A binder for bacterial shikimate kinase must fit a surface where helices, a loop and a strand meet. Nonpolar side chains lie there among charges, histidines and exposed backbone groups, and every polar group that gives up its water needs a new partner.

The target sequence is: MNPSPNLFLVGPTGAGKTTIGQRLAAHYGLPFIDLDVEIEARCGMKIADMFEREGEAGFRTRESACLAEFSRREGIVLATGAGAVMDPANRETLAARGTVMMLGVDVDEQLDRLRHDTARPMIAGDDRRGRLESLAEHRNHLYEAIADLIFRGRHESVDDAAPRAIALLERHWKRS

The starting minibinder, 70 residues long, is: SNLVEEEDGSYVLEQPRMERMLEAFKRDVRIAYREYMRAIKEGKPKEEIQEALELYLKMVEDLKELEAKQ

Modelled complex:
């Protein structure tokens, strides 16, 4: 893996990109950026509302523009939305401008973590397991294609997961 | 080997990233083709079938360009 001062987090919804990402940023003394939060702030609306008004394509255009901007910074921890990897230009940007860590999680743990979450358009509806499995089938190879490191999520708290992620990064992340 | 595994099942990918990204793009081209064929088989609207075809053809051109950069 080539050295980079940036850490980019990819992975499916419910993998802990924000919660683990905040802990990683705090450990390294780096700014933490959640791409979805920044998109919402710039648009003045929730992602679910963007999907209703402009469709998925409108959201993906905003997502790619926002990613292109933040990825030019140096020395950040950036959590990406689960679908950002669907655009090949985003994959090239992430791979070229940062060390990429995929946060892995199995579908059973995703279902548990998301059991009260009704705000996500991509997993709305009655067969949430089937949708998560379909998303994994279409996306997991894309996360793996650009990842330098794969962190395996478990049934555990962020207090237990964060030290494991830090240990992985201390061993393998070349910041310079 | 293509990976180095930690005790907790986390791992480091050692296969060249450019090679992995090319293979992922080839898989996506195959997926786009299958979705186009499914749209025909399921009798989707003509406009929807045409959009699926145009996406597939665009991705084939992008793959050719990516391979040419090797």
């Amino acid at each position: 893996m080539n050295p980079s001062p940036n850490l980019f987090l990819v992975g499916p919804t419910g993998a802990g990109k924000t919660t683990i990402g905040q802990r990683l940023a705090a450990h390294y003394g780096l700014p933490f950026i959640d791409l979805d939060v920044e998109i919402e702030a710039r648009c003045g609306m929730k992602i679910a509302d963007m999907f209703e008004r402009e469709g998925e394509a409108g959201f993906r255009t905003r997502e790619s523009a926002c990613l292109a901007e933040f990825s030019r910074r140096e020395g950040i921890v950036l959590a990406t939305g689960a679908g950002a990897v669907m655009d090949p230009a985003n994959r090239e940007t992430l791979a070229a401008r940062g060390t990429v860590m995929m946060l892995g999680v199995d579908v059973d743990e995703q279902l548990d973590r998301l059991r009260h979450d009704t705000a996500r358009p991509m997993i709305a509806g009655d067969d949430r397991r089937g949708r998560l499995e379909s998303l994994a089938e279409h996306r997991n190879h894309l996360y793996e294609a650009i990842a330098d490191l794969i962190f395996r999520g478990r049934h555990e708290s962020v207090d237990d997961a964060a030290p494991r992620a830090i240990a992985l990064l201390e061993r393998h992340w070349k910041r310079s | 080997s293509n990976l180095v595994e930690e005790e907790d099942g986390s791992y480091v990918l050692e296969q060249p990233r450019m090679e992995r990204m090319l293979e992922a793009f080839k898989r996506d081209v195959r997926i786009a083709y299958r979705e186009y064929m499914r749209a025909i088989k399921e009798g989707k609207p003509k406009e929807e079938i045409q959009e699926a075809l145009e996406l597939y053809l665009k991705m084939v051109e992008d793959l050719k360009e990516l391979e040419a950069k090797q």

All structures and outcomes here come from computation, not experiment. Each candidate makes one swap in the current lead, which at first is the starting design. Swaps are always in the binder, and residues numbered above 70 belong to the target.

The predicted consequence of R17I is weakened binding. R17, in the binder's first helix, hydrogen-bonds to the backbone of target A95 and I146, rests against both, and forms a salt bridge with D148. Isoleucine offers only nonpolar contact, and the candidate cannot be placed reliably on the target.

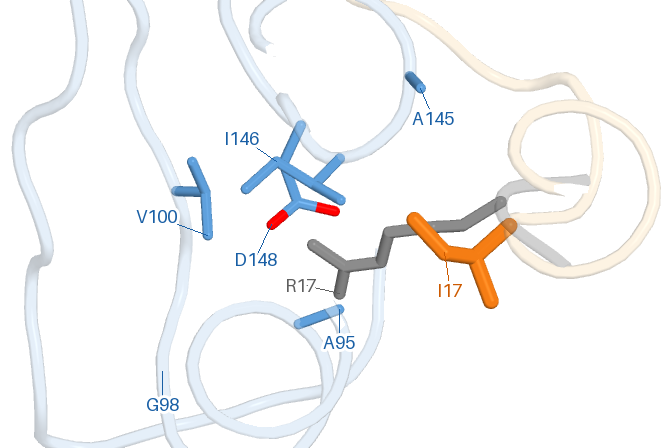
R17I near target A95, I146 and D148, with the old side chain gray, the new one orange and target residues blue. In every panel, a dashed line is a polar contact in that particular model; the description keeps to bonds found in a majority of the models.

R17S is a computed loss for binding, again without a dependable bound structure. Serine can donate a hydrogen bond, but it is uncharged and probably too short to reach arginine's partners.

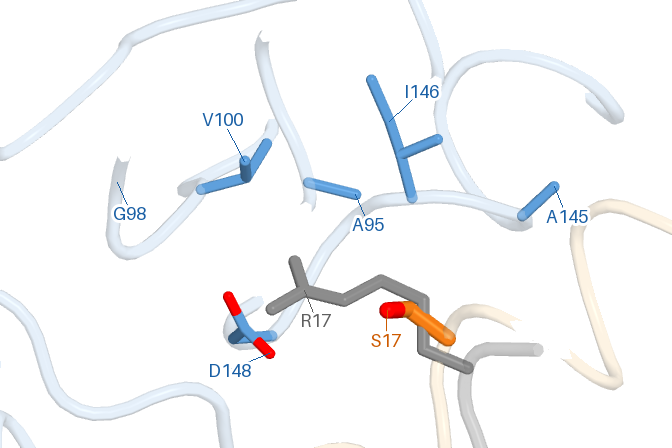
R17S near target A95, I146 and D148.

R27F yields a binder expected to grip the target about as firmly as the current lead. Phenylalanine lies against target H141, as this first-helix arginine does, so the charge seems dispensable. Binder D28 loses its hydrogen bond to H141, and M21 its contact with A145, at no evident net cost. R27 stays.

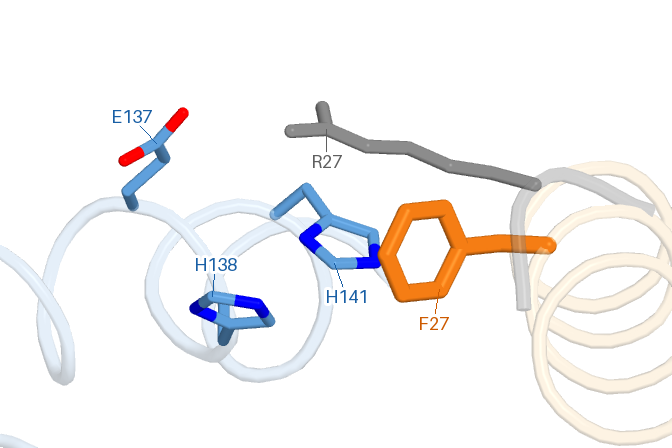
R27F beside target E137, H138 and H141.

Against the target, R17Y makes for a worse binder in the model, with no well-defined placement. Tyrosine has length and a hydroxyl, but these apparently cannot replace a flexible, positive side chain that donates several hydrogen bonds.

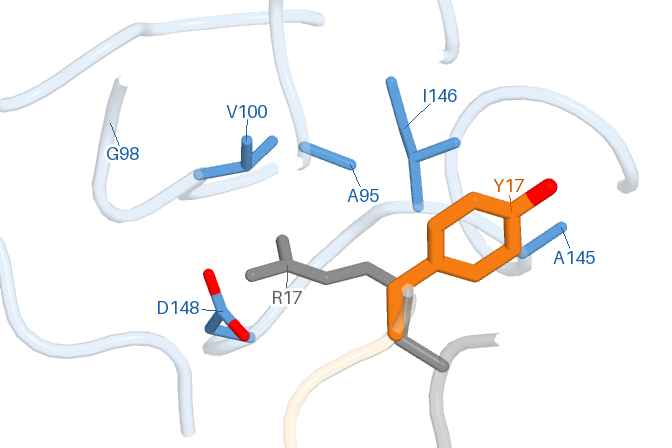
R17Y near target A95, I146 and D148.

If R20W is introduced, the predicted verdict is impairment. R20, one helical turn from R17, hydrogen-bonds to the backbone of target E144, A145 and A147 and leans on A145. A target helix ends here, and such ends typically expose carbonyls that suit a positive donor. Tryptophan is neutral and rigid, which may be why the bound arrangement becomes uncertain.

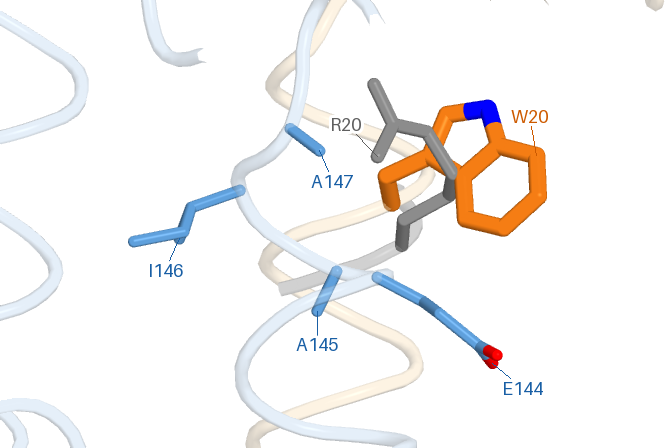
R20W beside target E144 through A147.

Modeling suggests that, upon R27L, the binder roughly retains its affinity. Leucine keeps the contact with target H141, presumably standing in for arginine's hydrocarbon stem. Binder G9 loses its backbone hydrogen bond to R152, M21 leaves A145, and the swap is not adopted.

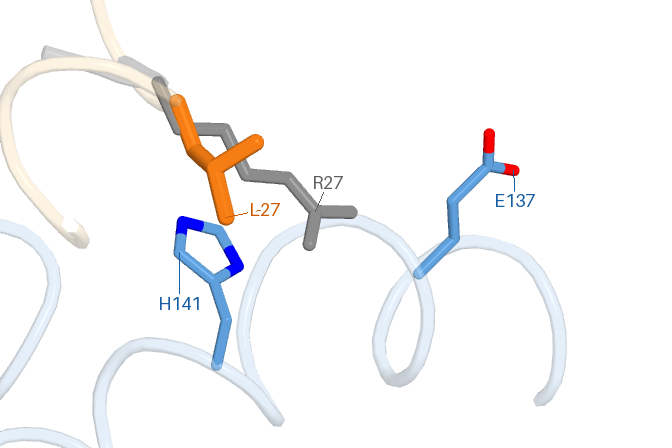
R27L beside target E137 and H141.

The computed consequence of D28S is strengthened binding. Both residues hydrogen-bond to target H141 from the first helix, but with serine, binder A24 also touches H141 and bonds to it through its backbone, while I31 meets H138. The bond from G9 to R152 is lost. A smaller, neutral side chain plausibly lets the helix settle closer, and this candidate becomes the current lead.

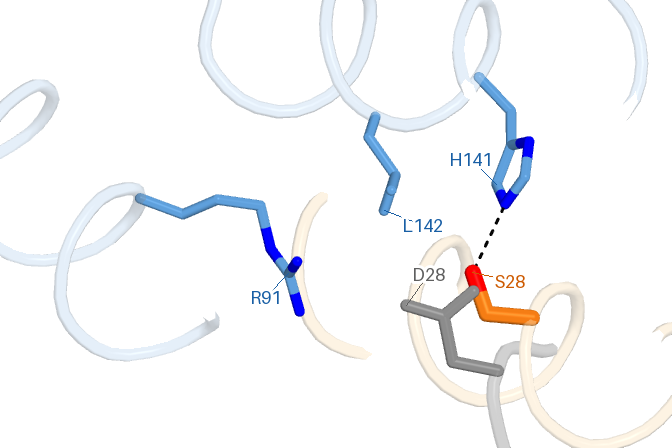
D28S among target R91, H141 and L142.

R20E is a large predicted loss for binding, and no trustworthy complex emerges. Glutamate cannot donate arginine's hydrogen bonds to the target backbone. It also brings negative charge toward carbonyl oxygens and the acidic E144 and D148, so repulsion probably adds to the cost.

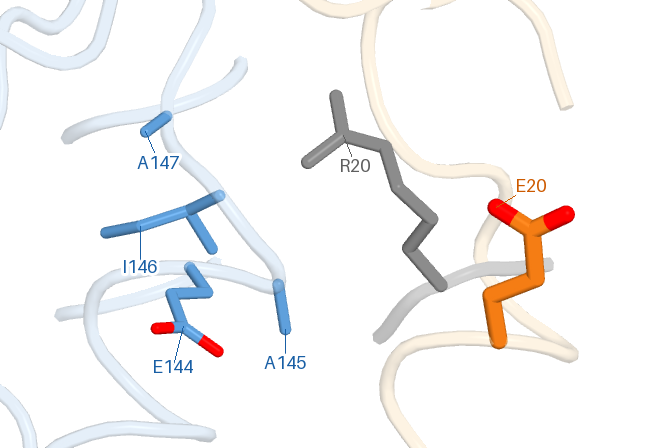
R20E beside target E144 through A147.

S10V yields a binder modeled to hold on about as firmly as the current lead. S10, in the loop before the first helix, bonds to the backbone of target R152 and contacts F151 and L168, whereas valine only grazes I150. Nearby, binder E6 and V12 lose some packing, while D8 shifts its salt bridge from R164 to R154 and adds a backbone bond to R164. These changes may offset one another, and serine stays.

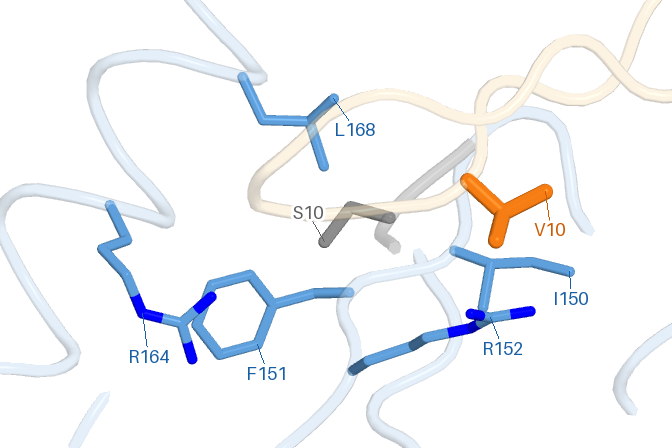
S10V near target I150, F151, R152 and L168.

Against the target, R27Q makes for an essentially unchanged binder by prediction, and it is not carried forward. Glutamine also rests on target H141, which suggests that this contact asks little of side-chain chemistry.

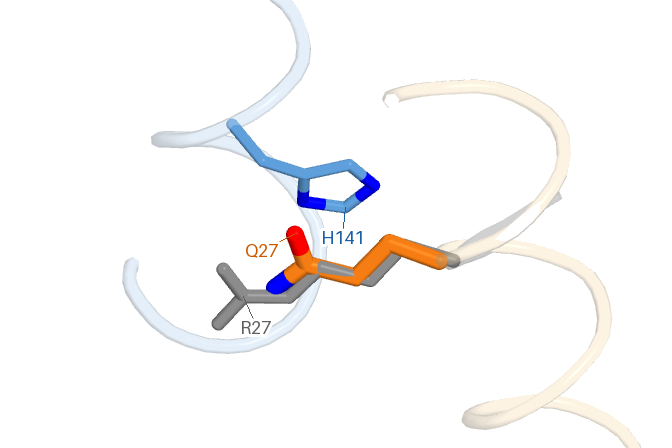
R27Q beside target H141.

If S10G is introduced, the expected verdict is no appreciable change. Glycine lacks the hydroxyl and only brushes target I150, F151 and L168. Neighboring G9, however, forms a backbone bond with R152, perhaps in compensation, and D8 moves its salt bridge from R164 to R171. The current lead stands.

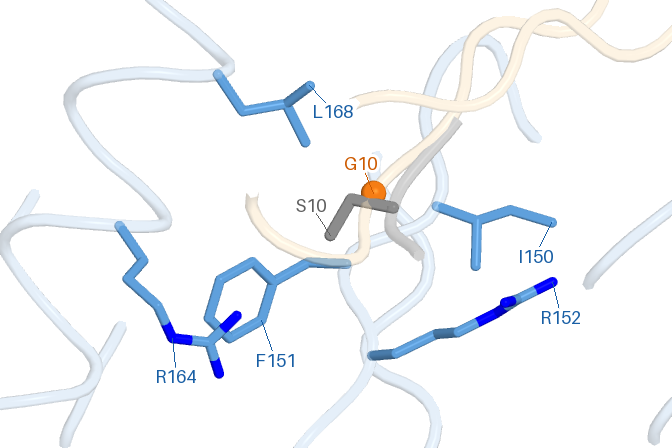
S10G near target I150, F151, R152 and L168.

Modeling suggests that, upon L13N, the binder gains affinity. This loop leucine lies against target A147 and I150 and pairs its backbone with D148. Asparagine keeps that pairing, contacts D148 and adds a hydrogen bond to the backbone of E144. Binder R20 gives up its own bond to E144 and gains a salt bridge with D148, while R17 and M21 shed some packing. The new polar network appears to outweigh the lost nonpolar contact, and N13 joins the current lead.

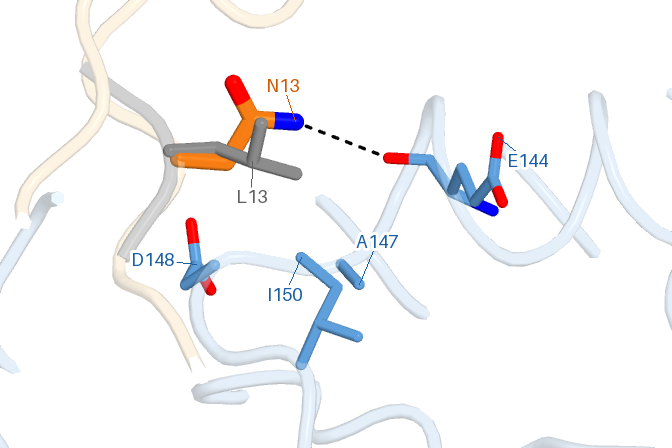
L13N among target E144, A147, D148 and I150.

The predicted consequence of E35D is tighter binding. E35, farther along the first helix, touches target H138 but sits close to the like charge of E137. Aspartate, one methylene shorter, hydrogen-bonds to H138 and no longer crowds E137, probably easing repulsion. The swap is kept.

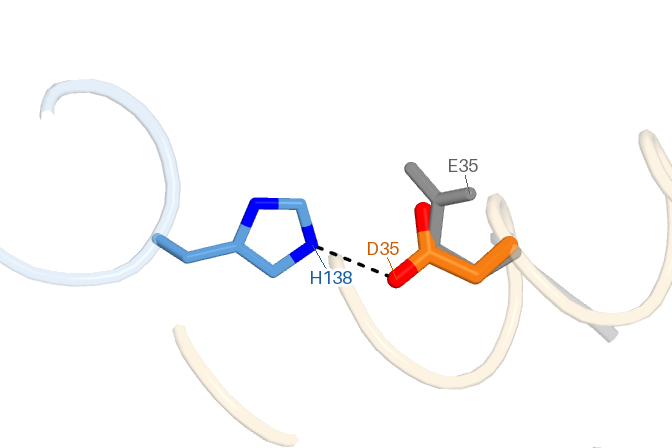
E35D beside target H138.

S10G, tried on this newer lead, is about binding-neutral in the calculation. Serine's bond to target R152 disappears and its contact with L168 fades. Binder D8 loses its salt bridge with R164, but it bonds to R154, while L3 reaches I150 and E6 settles against H172. The loop seems able to redistribute its contacts, and S10 remains.

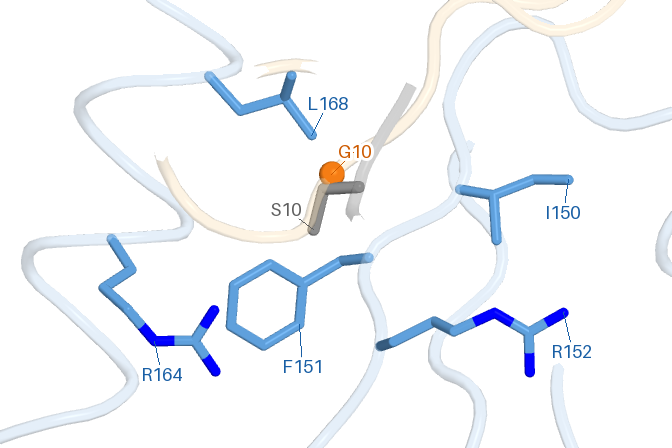
S10G near target I150, R152, R164 and L168.

A24Y yields a binder predicted to grip the target far less firmly than the current lead. A24 holds its methyl group directly against target H141, midway along the contacting face of the first helix. Tyrosine leaves no credible docked structure, most likely because its ring has no room between the helices.

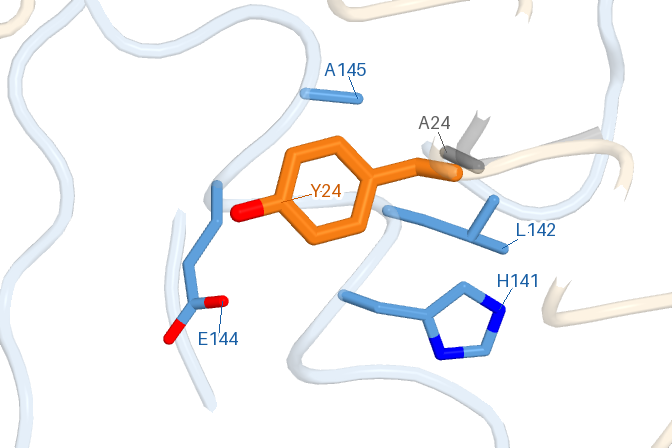
A24Y among target H141, L142, E144 and A145.

Against the target, F25L makes for a better binder in the model and enters the current lead. The first-helix phenylalanine rests on target P88, whereas leucine merely skims R91 and L142, so the local contacts do not explain the gain. Binder M21 regains A145 and I31 reaches E137, hinting that less bulk lets the helix seat better.

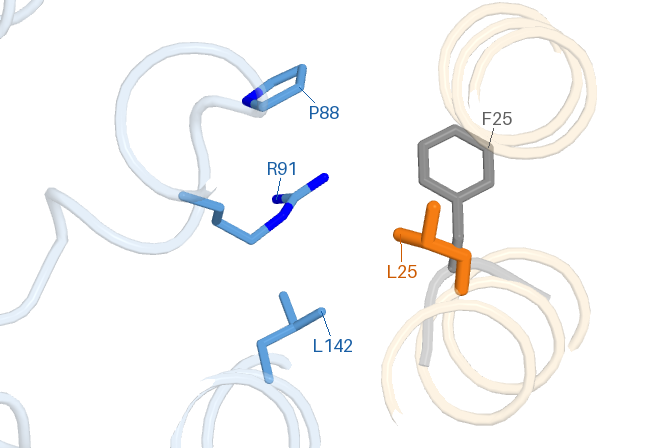
F25L near target P88, R91 and L142.

If Y11R is introduced, the computed verdict is little change. Either loop residue lies against target I150 and pairs with its backbone. Arginine adds a salt bridge with E144, and binder D62 gains contacts with P88 and R91, yet no benefit follows, perhaps because exposed charges are already well served by water. Y11 stays.

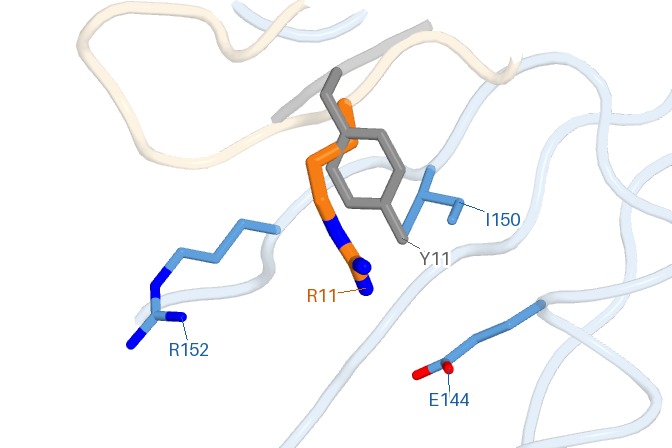
Y11R near target E144, I150 and R152.

Modeling suggests that, upon R20F, the binder loses affinity. Phenylalanine lies against target E144 and A145 but cannot make arginine's hydrogen bonds to the backbone of A145 and A147. Elsewhere, binder M21 leaves I146, D62 touches P88, and K58 bonds to the backbone of M86 while approaching the like charge of R91. Packing seems a poor substitute for hydrogen bonding here, and R20 is retained.

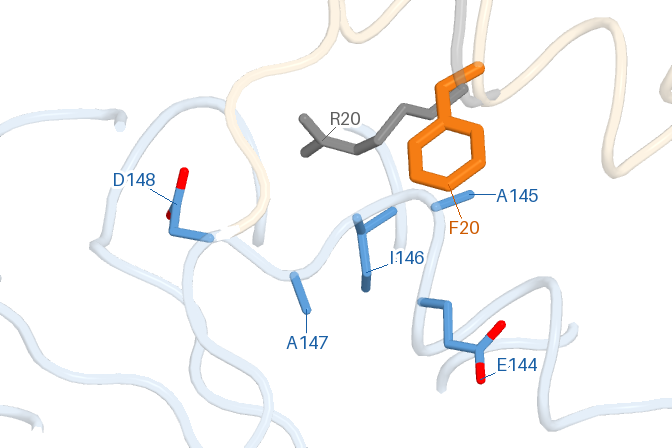
R20F beside target E144 through D148.

The best design overall carries L13N/F25L/D28S/E35D. It is predicted to bind far better than the start, with a confidently modeled interface.

Its sequence is: SNLVEEEDGSYVNEQPRMERMLEALKRSVRIAYRDYMRAIKEGKPKEEIQEALELYLKMVEDLKELEAKQ

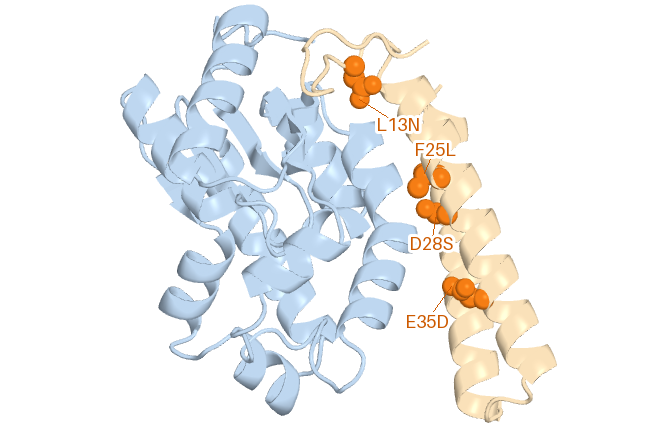
The final complex, with the target pale blue, the binder pale orange and side chains that differ from the start as orange spheres.

The predictions favor a binder that pairs its loop backbone, at positions 11 and 13, with target I150 and D148, and lays a helix closely along H138 and H141. They favor arginine at binder position 20 and asparagine at 13 as donors to the target backbone around E144 to A147. Arginine is also preferred at 17, although it was varied only in the starting design and keeps just its contact with A95 in the final one.

Along the binder helix, compact side chains are favored: alanine at 24, leucine at 25, serine at 28 and aspartate at 35. Positions 10, 11 and 27 tolerate the alternatives tried. The predictions argue against replacing R17 or R20, and most strongly against negative charge at 20 or a bulky ring at 24.